The target is an N-acetylmuramoyl-L-alanine amidase from Cytophagales.

Target sequence: MAICPFAYWMPVKTKQEQRRQGAEPLGLILHISNSRRNTLAGLLATFSPGGSNPFPSHFGVQTDGKLGQFIDTKYHDWAEEWSTKYISIECAASPGDSLTVQQLYTVATLYAWLYEEHSVTFDLANKPGDAGLGYHSMEKTGHTSCPGPNVIAQRPSILSIAQVMAFSQTTPSYW

Starting minibinder: NVEEMLLSRGFSKEEIESLREHFREFRKRIVERGGIDSEAIDEFESSLSESILEKLYKIPTDPVER

Structure prediction before any mutation:
């Protein structure tokens, strides 16, 4: 069971069978909600049965950095078909936005926790199957604009902060 | 190792110790609250020196060309 202790637990109500992941996740995939005004409750509603986007991510983050979790990380999400091996996060942002400073710190704090919980690595993932911090449109077939170039470019800063945060904990010697 | 990596990024040993202390408090606080939010983030960022903050973002400096 992997529920993040600093995320607000807001389980999505779905009748679809939840699947256990067979291996540790490769990393985290960034998505945007297409509206910087989305709240966690609003994201949960869009992900729920009958909602406008019933393909939930594991996590959501508001522009003020508040973190919600909709799916236990022991299950895969429904956010993208090719990525059953990743954890995913939906960031409240409009097309063309950069993530807010608060969102950067929250995503980095989450990534440091994923490093501890699931042994993800501090790498950029630029295509499906790469370990590290990826993004929705890195799968070029059926290309979308999610999460957009500014968020994609913020990944090095997220990893930089996350790596420093991970160092400040007792680090297992498994490298 | 991780400490050597942070030294190579330009953090001093003193800055690394400060980061460890402040992140440990930040992590404890958000876990005890059961949630991360802007108040906790702002307090954490405010606890860090200006030198640490500059290095965390790794903003490129280009003094010659734009």
């Amino acid at each position: 069971m992997a529920i993040c202790p600093f995320a607000y637990w807001m389980p999505v109500k779905t009748k679809q069978e939840q699947r256990r992941q067979g291996a540790e996740p490769l990393g985290l995939i960034l998505h945007i909600s297409n509206s910087r005004r989305n709240t966690l409750a609003g994201l949960l509603a869009t992900f729920s049965p009958g909602g406008s986007n019933p393909f939930p991510s594991h996590f959501g983050v508001q522009t003020d950095g508040k973190l919600g979790q909709f799916i236990d990380t022991k299950y895969h999400d429904w956010a993208e078909e090719w990525s059953t091996k990743y954890i995913s996060i939906e960031c409240a942002a409009s097309p063309g936005d950069s993530l807010t400073v608060q969102q950067l710190y929250t995503v980095a704090t989450l990534y440091a926790w994923l490093y501890e919980e699931h042994s993800v690595t501090f790498d950029l993932a630029n295509k499906p199957g790469d370990a590290g911090l990826g993004y929705h449109s890195m799968e070029k077939t059926g290309h979308t604009s999610c999460p957009g170039p500014n968020v994609i470019a913020q990944r090095p800063s997220i990893l930089s902060i996350a790596q420093v945060m991970a160092f400040s904990q007792t680090t297992p010697s498994y490298w | 190792n991780v400490e050597e990596m942070l030294l190579s990024r330009g953090f001093s040993k003193e800055e690394i110790e400060s980061l460890r202390e402040h992140f440990r408090e930040f992590r404890k606080r958000i876990v005890e609250r059961g949630g991360i939010d802007s108040e906790a983030i702002d307090e954490f960022e405010s606890s860090l020196s200006e030198s640490i903050l500059e290095k965390l973002y790794k903003i490129p400096t280009d003094p010659v060309e734009r």

Every structure and binding outcome here is predicted by computation, and none is measured.

## Design 1

Problem: With the starting binder as the reference, what do F44M and E45W in helix 3 and L53V in helix 4 do?

Solution: Predicted affinity is about the same, so the reference stays. F44 rests against target Y105 and M165, whereas M44 only grazes Y105. W45 keeps the glutamate's contact with Y105, and V53 loses a marginal one.

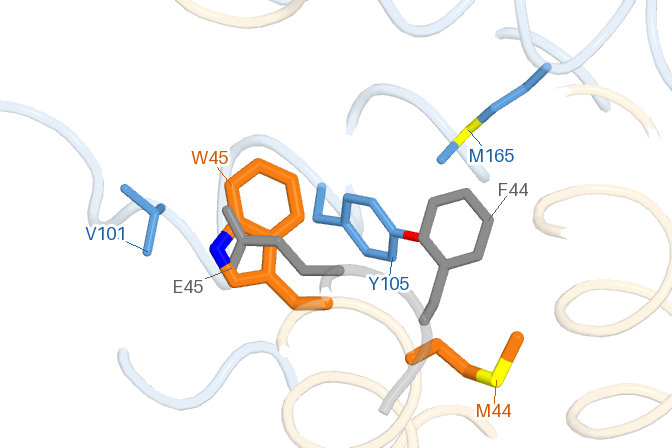
E45W and F44M near target V101, Y105 and M165, with old side chains gray, new ones orange and target residues blue. Here and below, any dashes link polar atoms that lie close in one sampled model; the discussion ignores those that don't recur across predictions.

## Design 2

Problem: What follows from E17K in helix 2 and G35S in the loop after it?

Solution: Computed binding goes up, and this becomes the reference. G35 only brushes target P5, F6 and Y8, while S35 settles against Y8. Position 17 has no steady contact either way. The serine may help, but neither edit is tested alone.

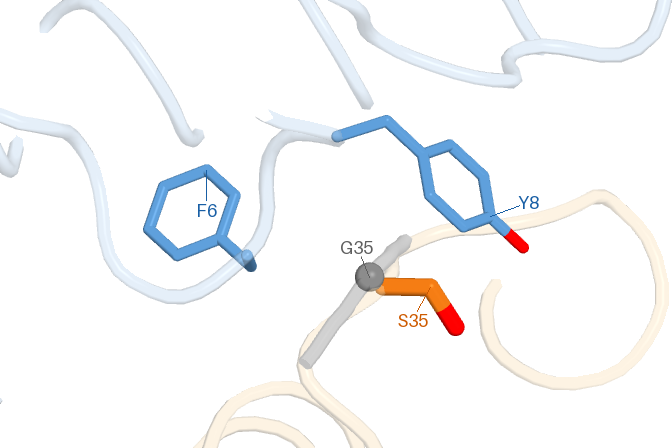
G35S beside target F6 and Y8.

## Design 3

Problem: How does helix 2 take F26H and V31R?

Solution: Predicted affinity is far lower, and both edits are dropped. The binder shifts: position 26 leaves target T109 to hydrogen-bond with Y105, and position 31 leaves P5 for W175. Binder L6, F11 and R20 lose contacts too. Replacing two nonpolar side chains with polar ones may unseat the helix.

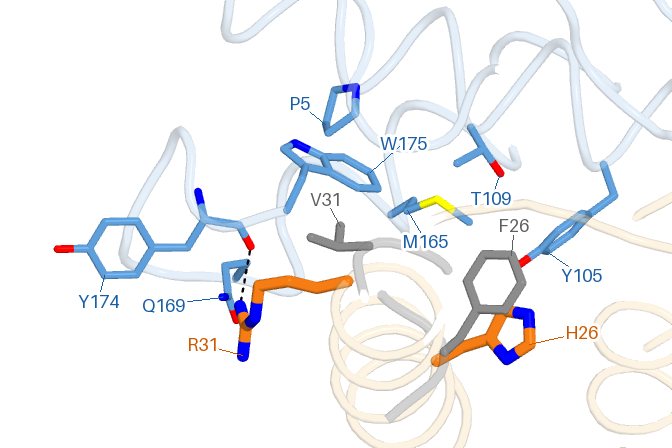
V31R and F26H with target P5, Y105, T109 and W175.

## Design 4

Problem: What about F23L in helix 2 with S35D in the loop?

Solution: The calculation has no clear preference, so the reference stands. L23 keeps target M165 but trades S168 and Q169 for V164 and F167, suggesting that a ring is optional here. D35 swaps target Y8 for a salt bridge with target K66, without net gain.

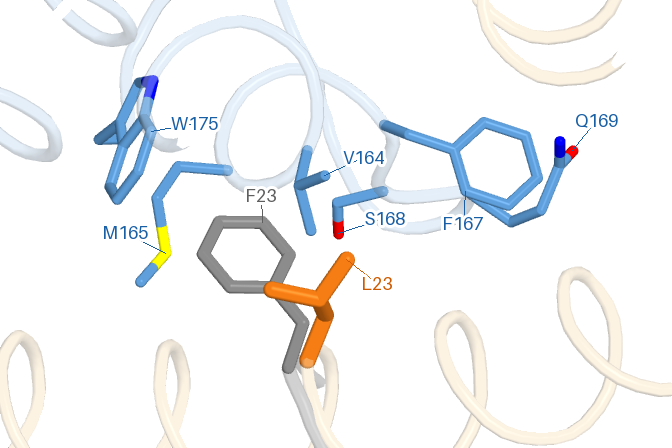
F23L among target V164, M165, F167, S168 and Q169.

## Design 5

Problem: Do R27L in helix 2 and K58Q in helix 4 change anything?

Solution: Computed binding holds level, and neither is kept. L27 gives up the arginine's hydrogen bond to target Q169 but lies against Q169, Y174 and W175. Q58 adds a backbone hydrogen bond to target S160, which the lysine only skims.

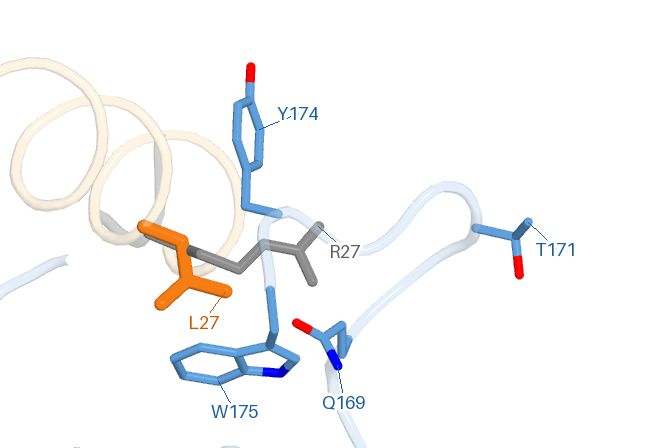
R27L near target Q169, Y174 and W175.

## Design 6

Problem: What happens with L19K and F23Q in helix 2 and L56D in helix 4?

Solution: The design is strongly disfavored by the calculation and is discarded. In the reference, these three residues cover a largely nonpolar patch including target Y105, I161, V164 and M165. The variant cannot be placed reliably, so its contacts are unknown. Burying charged or polar groups there is probably costly.

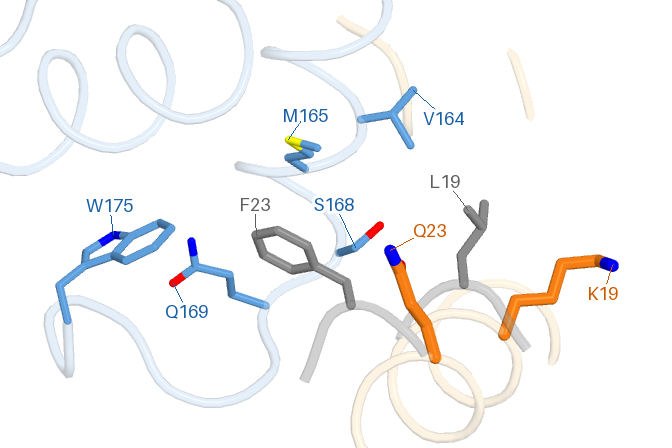
F23Q and L19K, laid onto the reference pose, near target V164, M165, S168 and Q169.

## Design 7

Problem: How do R20L in helix 2 and Y57R in helix 4 fare?

Solution: Predicted affinity is higher, making this the new reference. The binder repositions, and L20 reaches target F167 and W175 as well as the arginine's partner, S168. R57 loses the tyrosine's hydrogen bond to target Y105 and its contact with I161. Leucine against two aromatic rings plausibly outweighs that loss, though the shift blurs the cause.

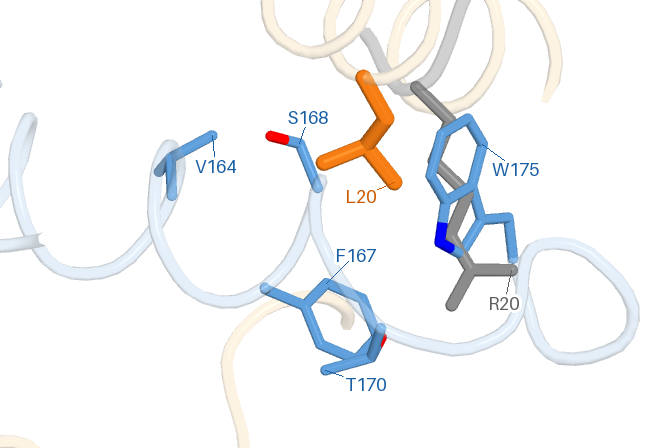
R20L with target F167, S168 and W175.

## Design 8

Problem: What comes of F23M in helix 2 with L56V and P60L in helix 4?

Solution: The calculation favors this design, and all three edits carry forward. M23 retains target V164 and M165, and V56 retains Y105. Where P60 has no lasting contact, L60 nestles against target L104, Y105 and I161, and its backbone hydrogen-bonds to S157. That added nonpolar contact is the likeliest explanation, although it is not isolated.

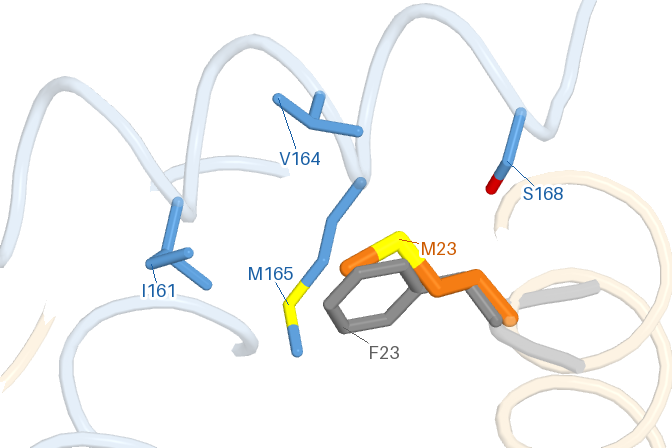
F23M beside target V164 and M165.

## Design 9

Problem: What is the effect of the loop edits I36L and R66Q?

Solution: Predicted affinity is essentially unchanged, as is the reference. Like isoleucine, L36 touches target F6, L67, T106 and T109 and forms backbone hydrogen bonds with F6 and L67. At the binder's tail, Q66 sheds only faint contacts.

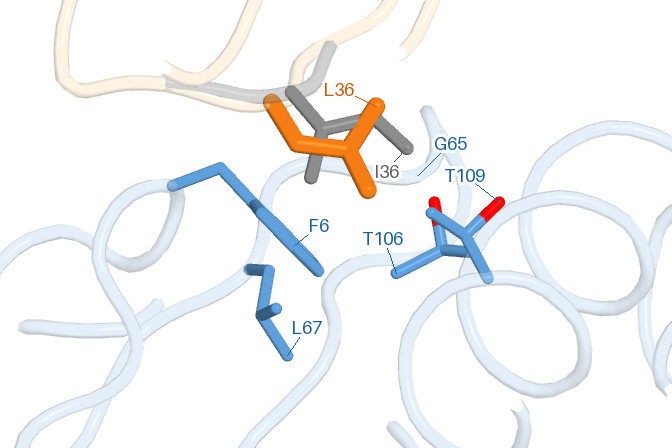
I36L among target F6, L67, T106 and T109.

## Design 10

Problem: Where do R24L and R27Y in helix 2, plus S35M in the loop, lead?

Solution: Computed binding stays about even, and the edits are set aside. L24 keeps target W175 but cannot make the arginine's hydrogen bonds to the backbone of S168, Q169 and T170. Y27 loses a salt bridge with target E116 while gaining T109 and M165, and M35 meets target K66. New packing may offset the lost polar bonds.

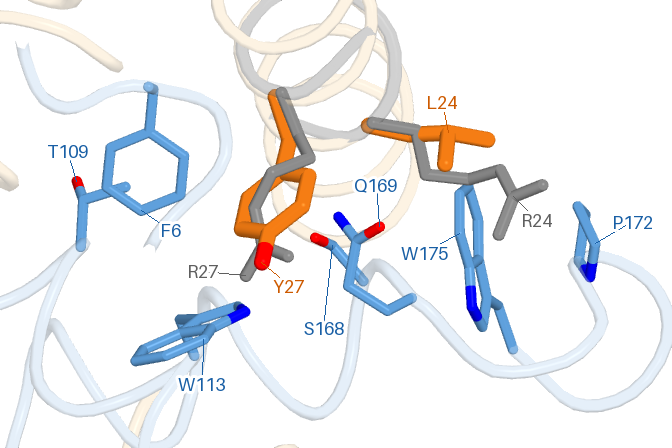
R27Y and R24L with target F6, T109, S168, Q169 and W175.

## Design 11

Problem: How about R24Q in helix 2 and I41V in helix 3?

Solution: The calculation rates them on a par with the reference, which remains. Q24 preserves the hydrogen bond to target S168 and the contact with W175. The shorter V41 loses target Q102 but still reaches Y105.

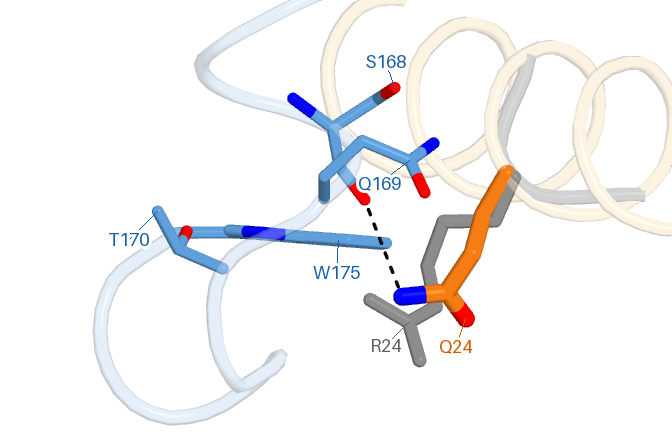
R24Q beside target S168, Q169, T170 and W175.

## Design 12

Problem: What do L6Y in helix 1, R27S in helix 2 and L60A in helix 4 do?

Solution: Computed binding goes down, so none is adopted. Y6 keeps target V164 and adds a hydrogen bond to the S160 backbone. S27 bonds to target Q169 but loses F6 and E116. A60 hardly reaches target L104 or I161 and loses Y105. Since earlier replacements of R27 are tolerated, shrinking L60 is the leading suspect.

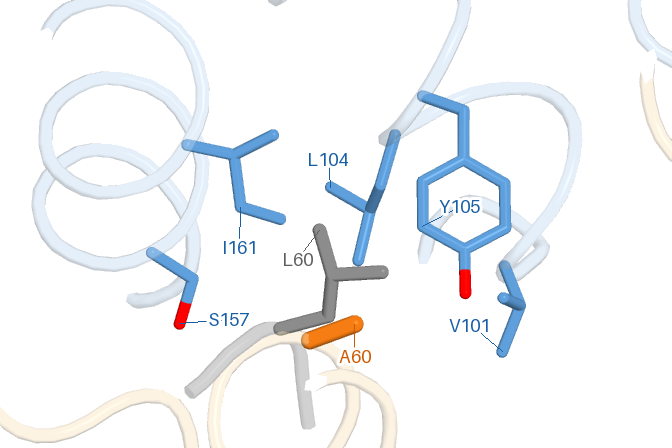
L60A near target L104, Y105, S157 and I161.

## Design 13

Problem: Do R27V in helix 2 and R57K in helix 4 matter?

Solution: Predicted affinity hardly moves, and the reference holds. V27 keeps only target Q169, losing F6 and the E116 salt bridge, which therefore seems dispensable. K57 leans on target V101 as the arginine does.

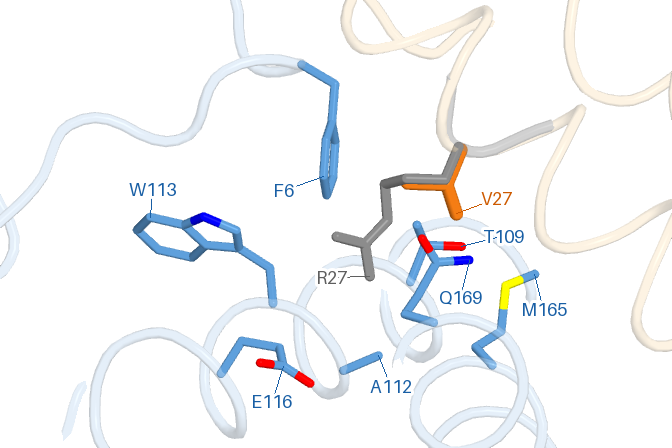
R27V with target F6, E116 and Q169.

## Design 14

Problem: How does helix 4 respond to R57S and L60M?

Solution: Computed binding is comparable, leaving the reference in place. S57 loses target V101, while M60 reproduces the leucine's contacts with L104, Y105, I161 and S157. Either large nonpolar side chain appears to suit this site.

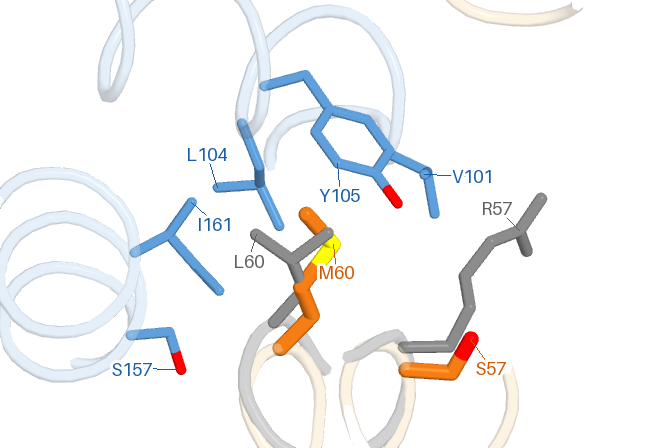
L60M and R57S near target V101, L104, Y105 and I161.

## Design 15

Problem: What results from combining the loop edits S35A, I36L and R66Q?

Solution: The design is neither favored nor disfavored by the calculation, and is not kept. A35 touches target Y8, where the serine now only brushes P5 and F6. L36 again matches isoleucine's contacts, and Q66 makes no steady ones.

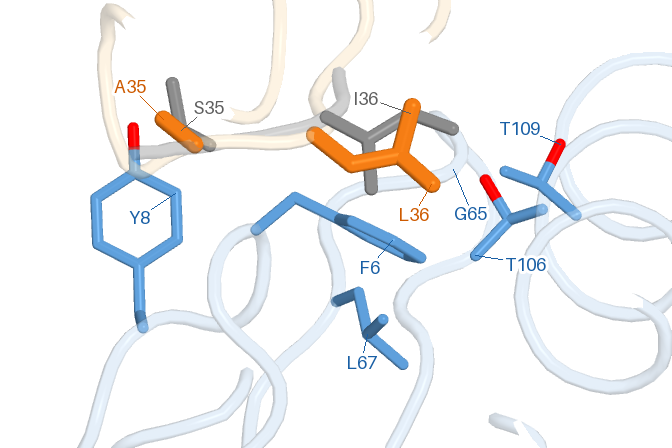
I36L and S35A with target F6, Y8, L67, T106 and T109.

## Design 16

Problem: What do R27I, I30V and V31Y do in helix 2?

Solution: Predicted affinity is similar, so the reference is retained. I27 exchanges target F6 and E116 for M165, keeping Q169. V30 still meets target F6, and Y31 covers F6 as well as P5, so position 31 apparently has room for a ring.

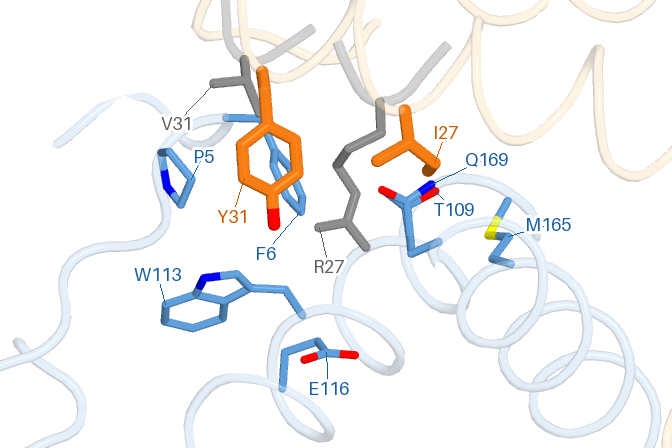
R27I and V31Y near target P5, F6, E116, M165 and Q169.

## What the predictions favor

The best binder is design 8, with far higher predicted affinity than the start. It carries E17K, R20L, F23M, G35S, L56V, Y57R and P60L.

Final sequence: NVEEMLLSRGFSKEEIKSLLEHMREFRKRIVERGSIDSEAIDEFESSLSESILEKVRKILTDPVER

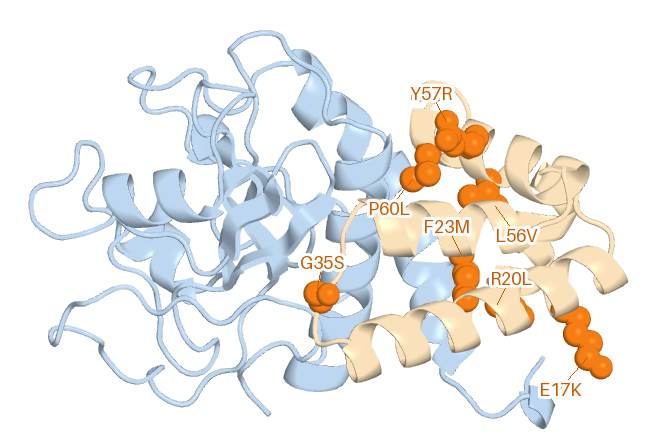
The final complex, with the target pale blue, the binder pale orange and side chains that differ from the start as orange spheres.

The predictions favor broad nonpolar coverage of this target. The best design puts leucine at binder position 20 against target F167 and W175, and methionine at 23 against V164 and M165. Leucine or methionine at 60 covers target L104, Y105 and I161, with binder I41, F44 and V56 also gathered around Y105. Isoleucine or leucine at 36 sits between target F6 and L67, held by backbone hydrogen bonds.

Binder positions 24, 27, 35 and 57 accept varied side chains, and their salt bridges and hydrogen bonds bring no clear predicted advantage. The changes to avoid, each seen only in combination, are polar or charged residues at 19, 23 and 56, histidine at 26 with arginine at 31, and a side chain as small as alanine at 60.